Client: What does the starting design look like, and how does it sit? The target is PTS sugar transporter subunit IIA from Amygdalobacter indicium.

Target: MFKNLLSSLLGKDGEAAQVVLCAPVDGQFVALKDVADPVFSGEMLGKGVAVEPSGDTLVAPAGGKVTQVFPTKHALTMQVKDAELLLHIGIDTVKLQGEGFTALVKTGDQVTKGTPLIKFDKAVLQEHKHPATVMMVICNHNEFKHFEVKDAAQVTAGDTEMVVLRK

Starting 72-residue minibinder: MSLREYLAENKEEFEEIFKKKGGELRFKFASAFLNNEPKELLKNLKKLKKKHPELKEEVEELIKIVEEYEKQ

The predicted pose of the binder on its target:
Amino acid sequence: MFKNLLSSLLGKDGEAAQVVLCAPVDGQFVALKDVADPVFSGEMLGKGVAVEPSGDTLVAPAGGKVTQVFPTKHALTMQVKDAELLLHIGIDTVKLQGEGFTALVKTGDQVTKGTPLIKFDKAVLQEHKHPATVMMVICNHNEFKHFEVKDAAQVTAGDTEMVVLRK
Amino acid sequence: MSLREYLAENKEEFEEIFKKKGGELRFKFASAFLNNEPKELLKNLKKLKKKHPELKEEVEELIKIVEEYEKQ
């Protein structure tokens, strides 16, 4: 009884307040400051990380709700507990008007960590000269007291932890 | 200069406005900015103002900054 109560107070509250975001795509870690788009690298849209993708499928970095799939399917937003996430595939890829992107989920869907969200064709991005860098941004990062980037050179979609947030 | 460069050069002015409503305003701004080509930003912010009257004052401040770019 006492051991379980103490464990409940320390572990349960800490786990409930913590958000762990795994890699949204297979690839190489890129610090957000190094992304070739000053709106992202300047953190105007929030703090985050990026991945230079070796894979072709964006996945859910954690369980949560898909709040919007953008009409051109190059980006989507999620709610993961209290975190408001933006997942954006490539640089300036709204200009492709949906070419090369296939949404695998819909606005409003509940998903689990690793659920495929968007399939993207890197050859289409390369043909139109768009870097394929994937950004994961926490737009409400300032509402969390702890924001930690876990630095791993290689990341595996839905598995490698990249960001830890705590209130 | 490009809109992206203009936004980045003025990020501190945007950040002061975002602080007034926390992450919700930044999240909606990000959606308005990224959902279309950059030239549509002003149009999308005006739609955001109509859709979210509780954010009207802050969105109007964002609109003013973007309008200064459009006048150049």

Consultant: Structures and binding outcomes here are all computed, with nothing measured in a lab. The binder lays two helices on the target. From the first, Arg4 forms salt bridges with target Asp37 and Asp92, while Leu7, Ala8 and Phe14 cover target Pro38, Val39 and Met44. From the second, Arg26 hydrogen-bonds to the target's backbone, Phe29 and Ala30 meet target Leu45, and Leu34 nestles among target Phe40, Leu45, Phe70, Leu86 and His88.

Client: How does the binder fare with p.Leu7Gln/p.Asn35Phe?

Consultant: It ranks far worse than the start. Leu7 originally rests on target Val39 and Met44, and Asn35 on target Phe70 and Pro71, but the mutant has no reliable predicted placement. A polar glutamine may suit that greasy patch poorly, though either mutation could be responsible.

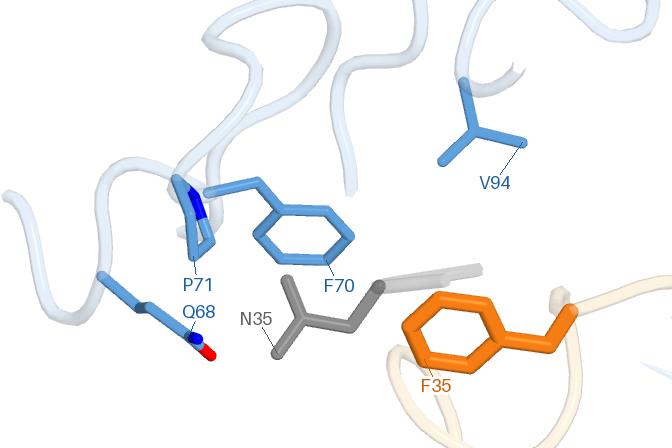
p.Asn35Phe, overlaid on the earlier pose near target Gln68, Phe70, Pro71 and Val94, with the old side chain gray, the new one orange and target residues blue. Throughout, dashed lines are the polar contacts of just the one model drawn; some don't hold up in repeat predictions, and the text doesn't count them.

Client: What about p.Arg4Glu?

Consultant: It ranks about level with the start, which remains the running best. Both salt bridges disappear, and the glutamate lies against target Pro38 and Val39, near the like charge of Asp92. Target Met44 also trades binder Leu7 for Lys11. Since even a charge reversal is tolerated, the salt bridges seem dispensable.

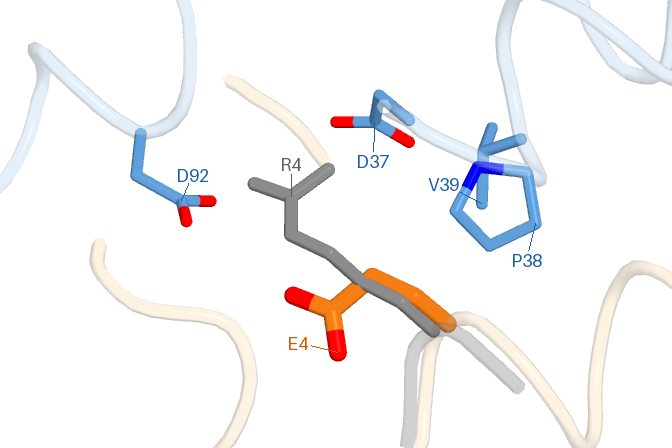
p.Arg4Glu beside target Asp37, Pro38, Val39 and Asp92.

Client: And p.Arg4Gln/p.Phe29Leu?

Consultant: This mutant underperforms badly in silico, and the prediction settles on no dependable pose. Given the tolerance for glutamate at binder position 4, suspicion falls on losing the Phe29 ring, which covers target Met44 and Leu45. That is an inference, as the mutations come together.

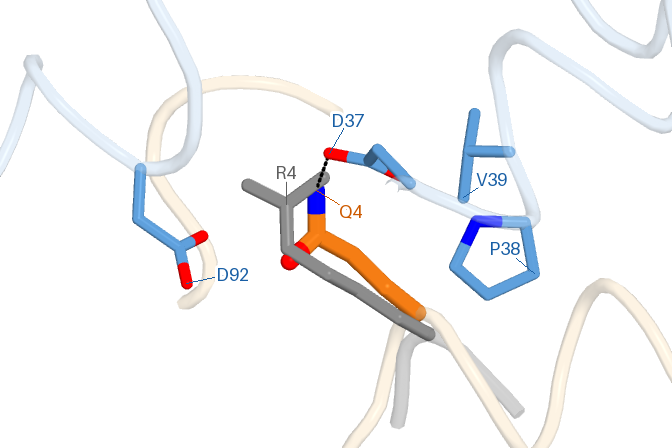
p.Arg4Gln with target Asp37, Pro38, Val39 and Asp92.

Client: What happens with p.Leu34Val/p.Asn35Ile?

Consultant: It ranks much worse. Where Leu34 reaches into a largely hydrophobic pocket and bonds through its backbone to target His74, the shorter valine meets only target Phe70. Ile35 leaves target Phe70 and Pro71 and just grazes Val94, and binder Glu37 loses target Lys95. An underfilled pocket is a plausible cause, but two adjacent beta-branched residues could also strain the helix.

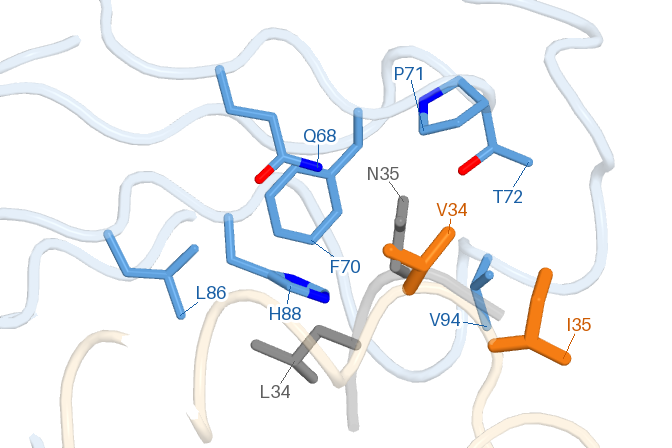
p.Leu34Val/p.Asn35Ile among target Phe70, Pro71, Leu86, His88 and Val94.

Client: How about p.Phe27Leu, in the second helix?

Consultant: It outperforms the start in silico and becomes the running best. The phenylalanine lies against target Thr77, Glu84 and Cys139, and leucine keeps Thr77 and Cys139. No new contact explains the gain; perhaps an aliphatic side chain fits this partly polar strand surface more easily than a rigid ring.

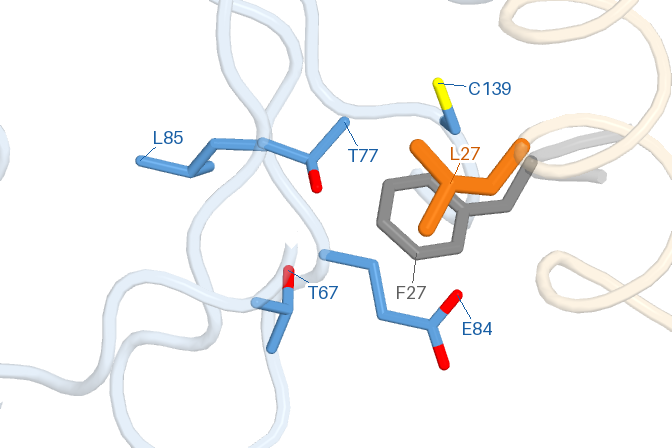
p.Phe27Leu near target Thr77, Glu84 and Cys139.

Client: What does p.Ser31Ile/p.Asn36Val do on top of that?

Consultant: It ranks better, so both mutations are carried forward. Ser31 hydrogen-bonds to target Gln68, whereas isoleucine rests against target Phe70 and Thr77, exchanging a polar bond for hydrophobic burial. Binder position 36, in a loop, only brushes target Val94 before and after. The contacts point toward Ile31, but its contribution is not isolated.

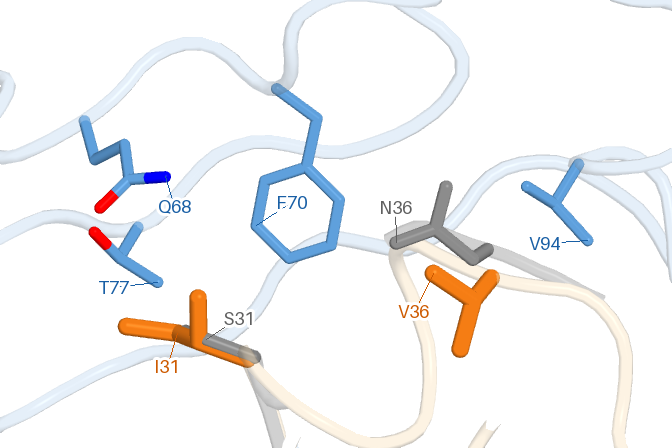
p.Ser31Ile/p.Asn36Val with target Gln68, Phe70, Thr77 and Val94.

Client: And p.Glu37Pro, in the same binder loop?

Consultant: Its rank is essentially unchanged, and it is not kept. The glutamate leans on target Lys95, while proline merely skims target Val94. The backbone bond from binder Gly23 to target Glu143 also goes. Neither contact appears essential.

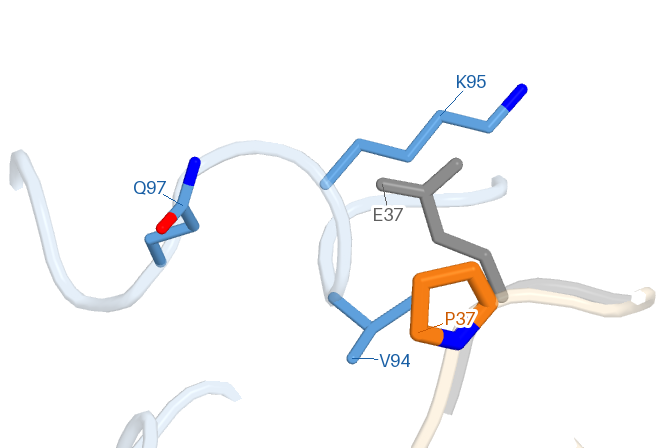
p.Glu37Pro near target Val94, Lys95 and Gln97.

Client: What comes of p.Lys56Ala?

Consultant: It ties with the running best, which stays as it is. The position is in the binder's fourth helix, and neither residue makes lasting contact with the target, consistent with the lack of effect.

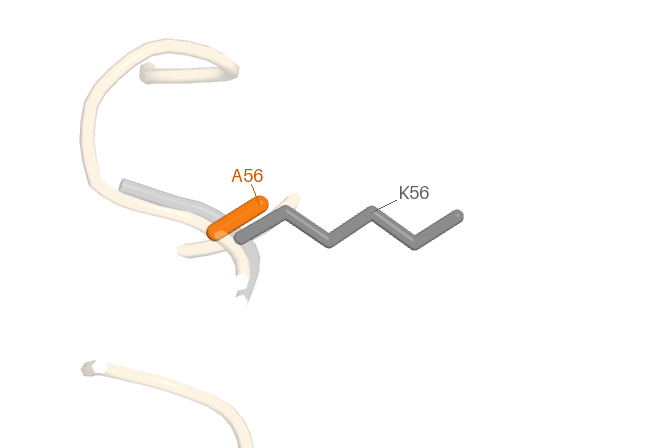
p.Lys56Ala, with no target residue close enough to draw.

Client: How does p.Gly23Ser/p.Glu37Lys compare?

Consultant: It underperforms the running best in silico. Serine, like the glycine, hydrogen-bonds to target Glu143, and it adds contact with Asn140. Lys37 lies along target Lys95 and Gln97, while binder Leu27 loses target Thr77. The serine may nudge the helix, or the neighboring lysines may repel; the added contacts evidently do not compensate.

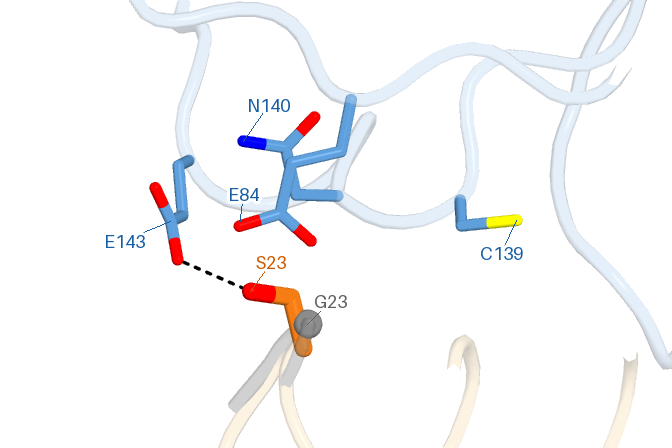
p.Gly23Ser beside target Glu84, Cys139, Asn140 and Glu143.

Client: What about p.Asn35Met/p.Glu37Pro?

Consultant: The ranking holds steady, so neither is adopted. Asn35 touches target Phe70 in the running best, and methionine extends that to Pro71. Pro37 again gives up target Lys95 for a glancing touch on Val94. Proline is neutral alone, so the extra hydrophobic contact seems to bring little.

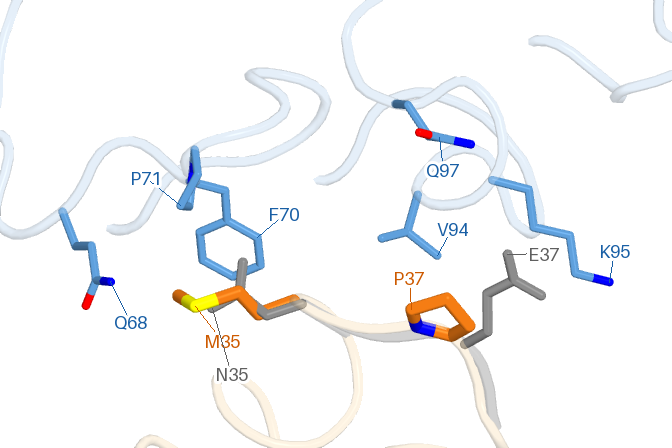
p.Asn35Met/p.Glu37Pro with target Phe70, Pro71, Val94 and Lys95.

Client: And p.Arg4His/p.Asn35Glu?

Consultant: This pair outperforms the running best in silico and replaces it. Histidine gives up the arginine's salt bridges but hydrogen-bonds to target Asp37, staying against that residue and Val39. Glu35 keeps target Phe70 and adds a hydrogen bond to Gln68, the partner once held by binder Ser31. Binder Lys11 also gains target Met44. Well-placed polar groups at both ends of the interface may help, though the credit cannot be divided.

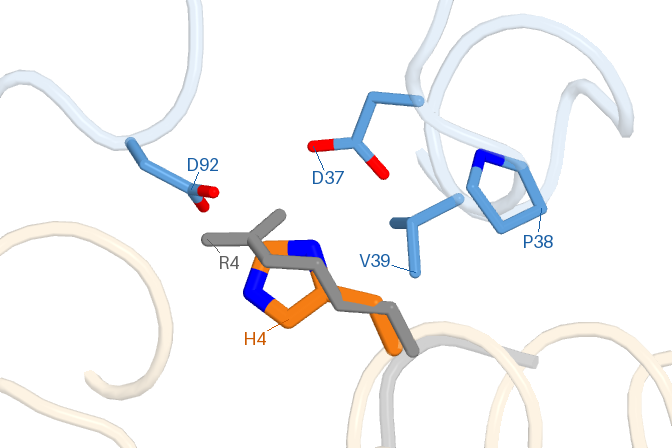
p.Arg4His beside target Asp37, Pro38, Val39 and Asp92.

Client: What does p.Leu27Met give?

Consultant: It ranks on a par with the running best, so leucine stays. In that design Leu27 meets target Thr77, Glu84 and Cys139, and methionine adds Leu85. Either aliphatic side chain seems to serve, and the longer reach brings no predicted benefit.

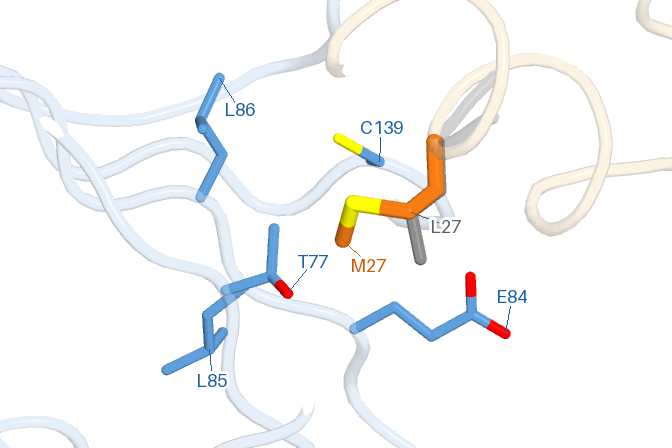
p.Leu27Met against target Thr77, Glu84, Leu85 and Cys139.

Client: How about p.Glu5Gln/p.Leu7Asn, in the first helix?

Consultant: It ranks far worse, with no trustworthy docked arrangement. Beforehand, Glu5 hardly reaches target Pro38, whereas Leu7 covers target Val39 and Met44. Both mutants with a polar amide at binder position 7 lose their pose, which suggests a need for a hydrophobic residue, although each carries another mutation.

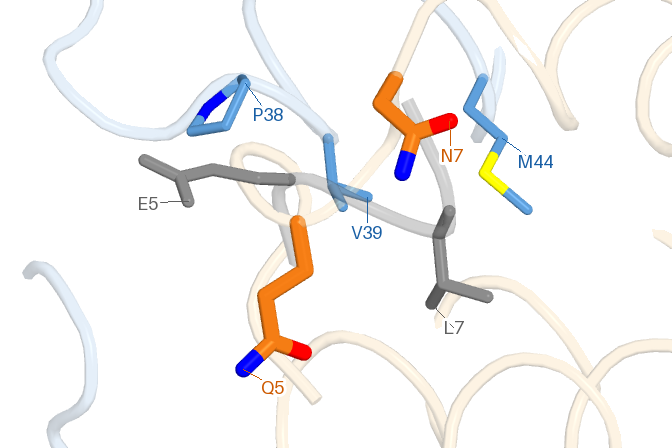
p.Glu5Gln/p.Leu7Asn, overlaid on the earlier pose near target Pro38, Val39 and Met44.

Client: What happens with p.His4Trp/p.Phe18Trp?

Consultant: In silico, it underperforms by a wide margin. Trp4 lies on target Val39 and Asp92 but lacks the histidine's bond to Asp37. Phe18 scarcely touches target Met44, and Trp18 hydrogen-bonds to its backbone. Meanwhile binder Leu7, Lys11 and Gly23 lose contact with target Val39, Met44 and Glu143, respectively. The added bulk may shift the binder off its seat.

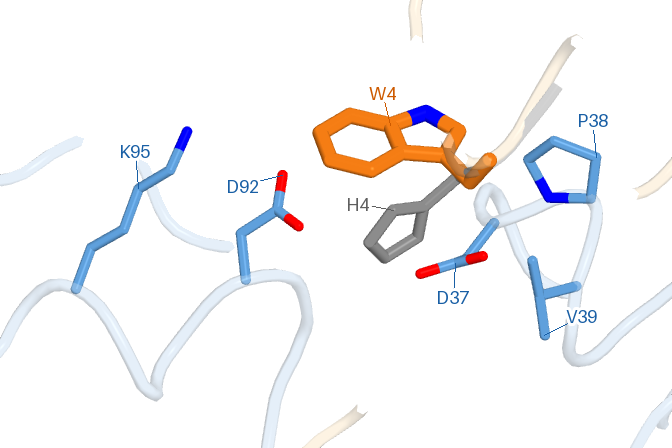
p.His4Trp near target Asp37, Pro38, Val39, Asp92 and Lys95.

Client: And p.Arg26Leu?

Consultant: It ranks about the same, and arginine stays. Leucine keeps the contact with target Leu45 but drops the hydrogen bonds to target Asn142 and the backbones of Met44 and Cys139. Binder Leu7, Lys11 and Gly23 also shed contacts, while binder Ile31 gains target Gln68 and binder Glu37 bonds to target Gln97. Those gains may offset the losses, or the arginine's network may matter less than its appearance suggests.

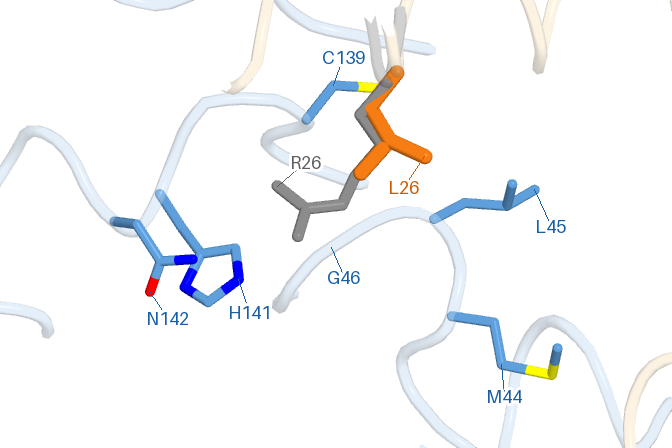
p.Arg26Leu with target Met44, Leu45, Cys139 and Asn142.

Client: How does p.His4Tyr/p.Glu35Phe fare?

Consultant: The mutant ranks far worse. Tyrosine remains against target Asp37 and Val39, without the hydrogen bond. Phe35 exchanges target Gln68 and Phe70 for Pro71, and neighboring Leu34 loses target Phe40. Large rings may disturb the fit, but either mutation could be the cause.

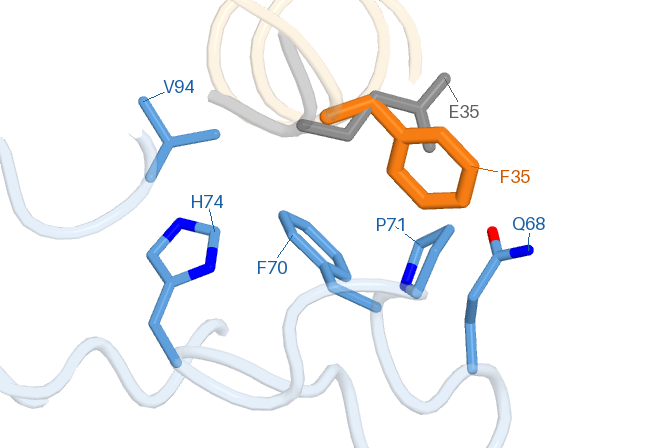
p.Glu35Phe near target Gln68, Phe70, Pro71, His74 and Val94.

Client: Which design is best overall?

Consultant: The one carrying p.Arg4His/p.Phe27Leu/p.Ser31Ile/p.Asn35Glu/p.Asn36Val. It ranks far better than the start, and its interface is predicted with confidence.

Final sequence: MSLHEYLAENKEEFEEIFKKKGGELRLKFAIAFLEVEPKELLKNLKKLKKKHPELKEEVEELIKIVEEYEKQ

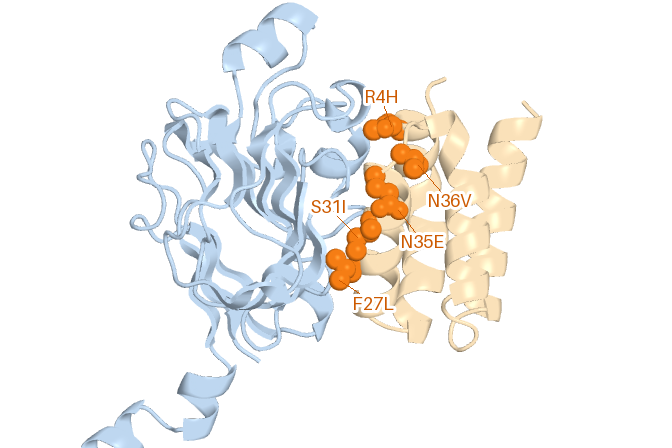
The whole final complex, with the target pale blue, the binder pale orange and side chains that differ from the start as orange spheres.

Client: So what does this target want from a binder?

Consultant: The predictions favor a hydrophobic center: binder Leu7 over target Val39 and Met44, Phe29 over target Met44 and Leu45, and Leu34 in the pocket by target Phe40 and Leu86. These appear to carry the interface, though the evidence comes from paired mutations. Alongside them, the predictions prefer leucine or methionine to phenylalanine at binder position 27, and probably isoleucine at 31, against target Phe70 and Thr77.

At the edges, they favor His4 and Glu35 together, hydrogen-bonding to target Asp37 and Gln68. Positive charge appears optional at binder positions 4 and 26, and position 37 accepts proline. Avoid polar residues at 7, smaller ones at 29 or 34, and Ser23 combined with Lys37. Be wary of large aromatics at 4, 18 or 35 too, since every mutant introducing one ranks far worse.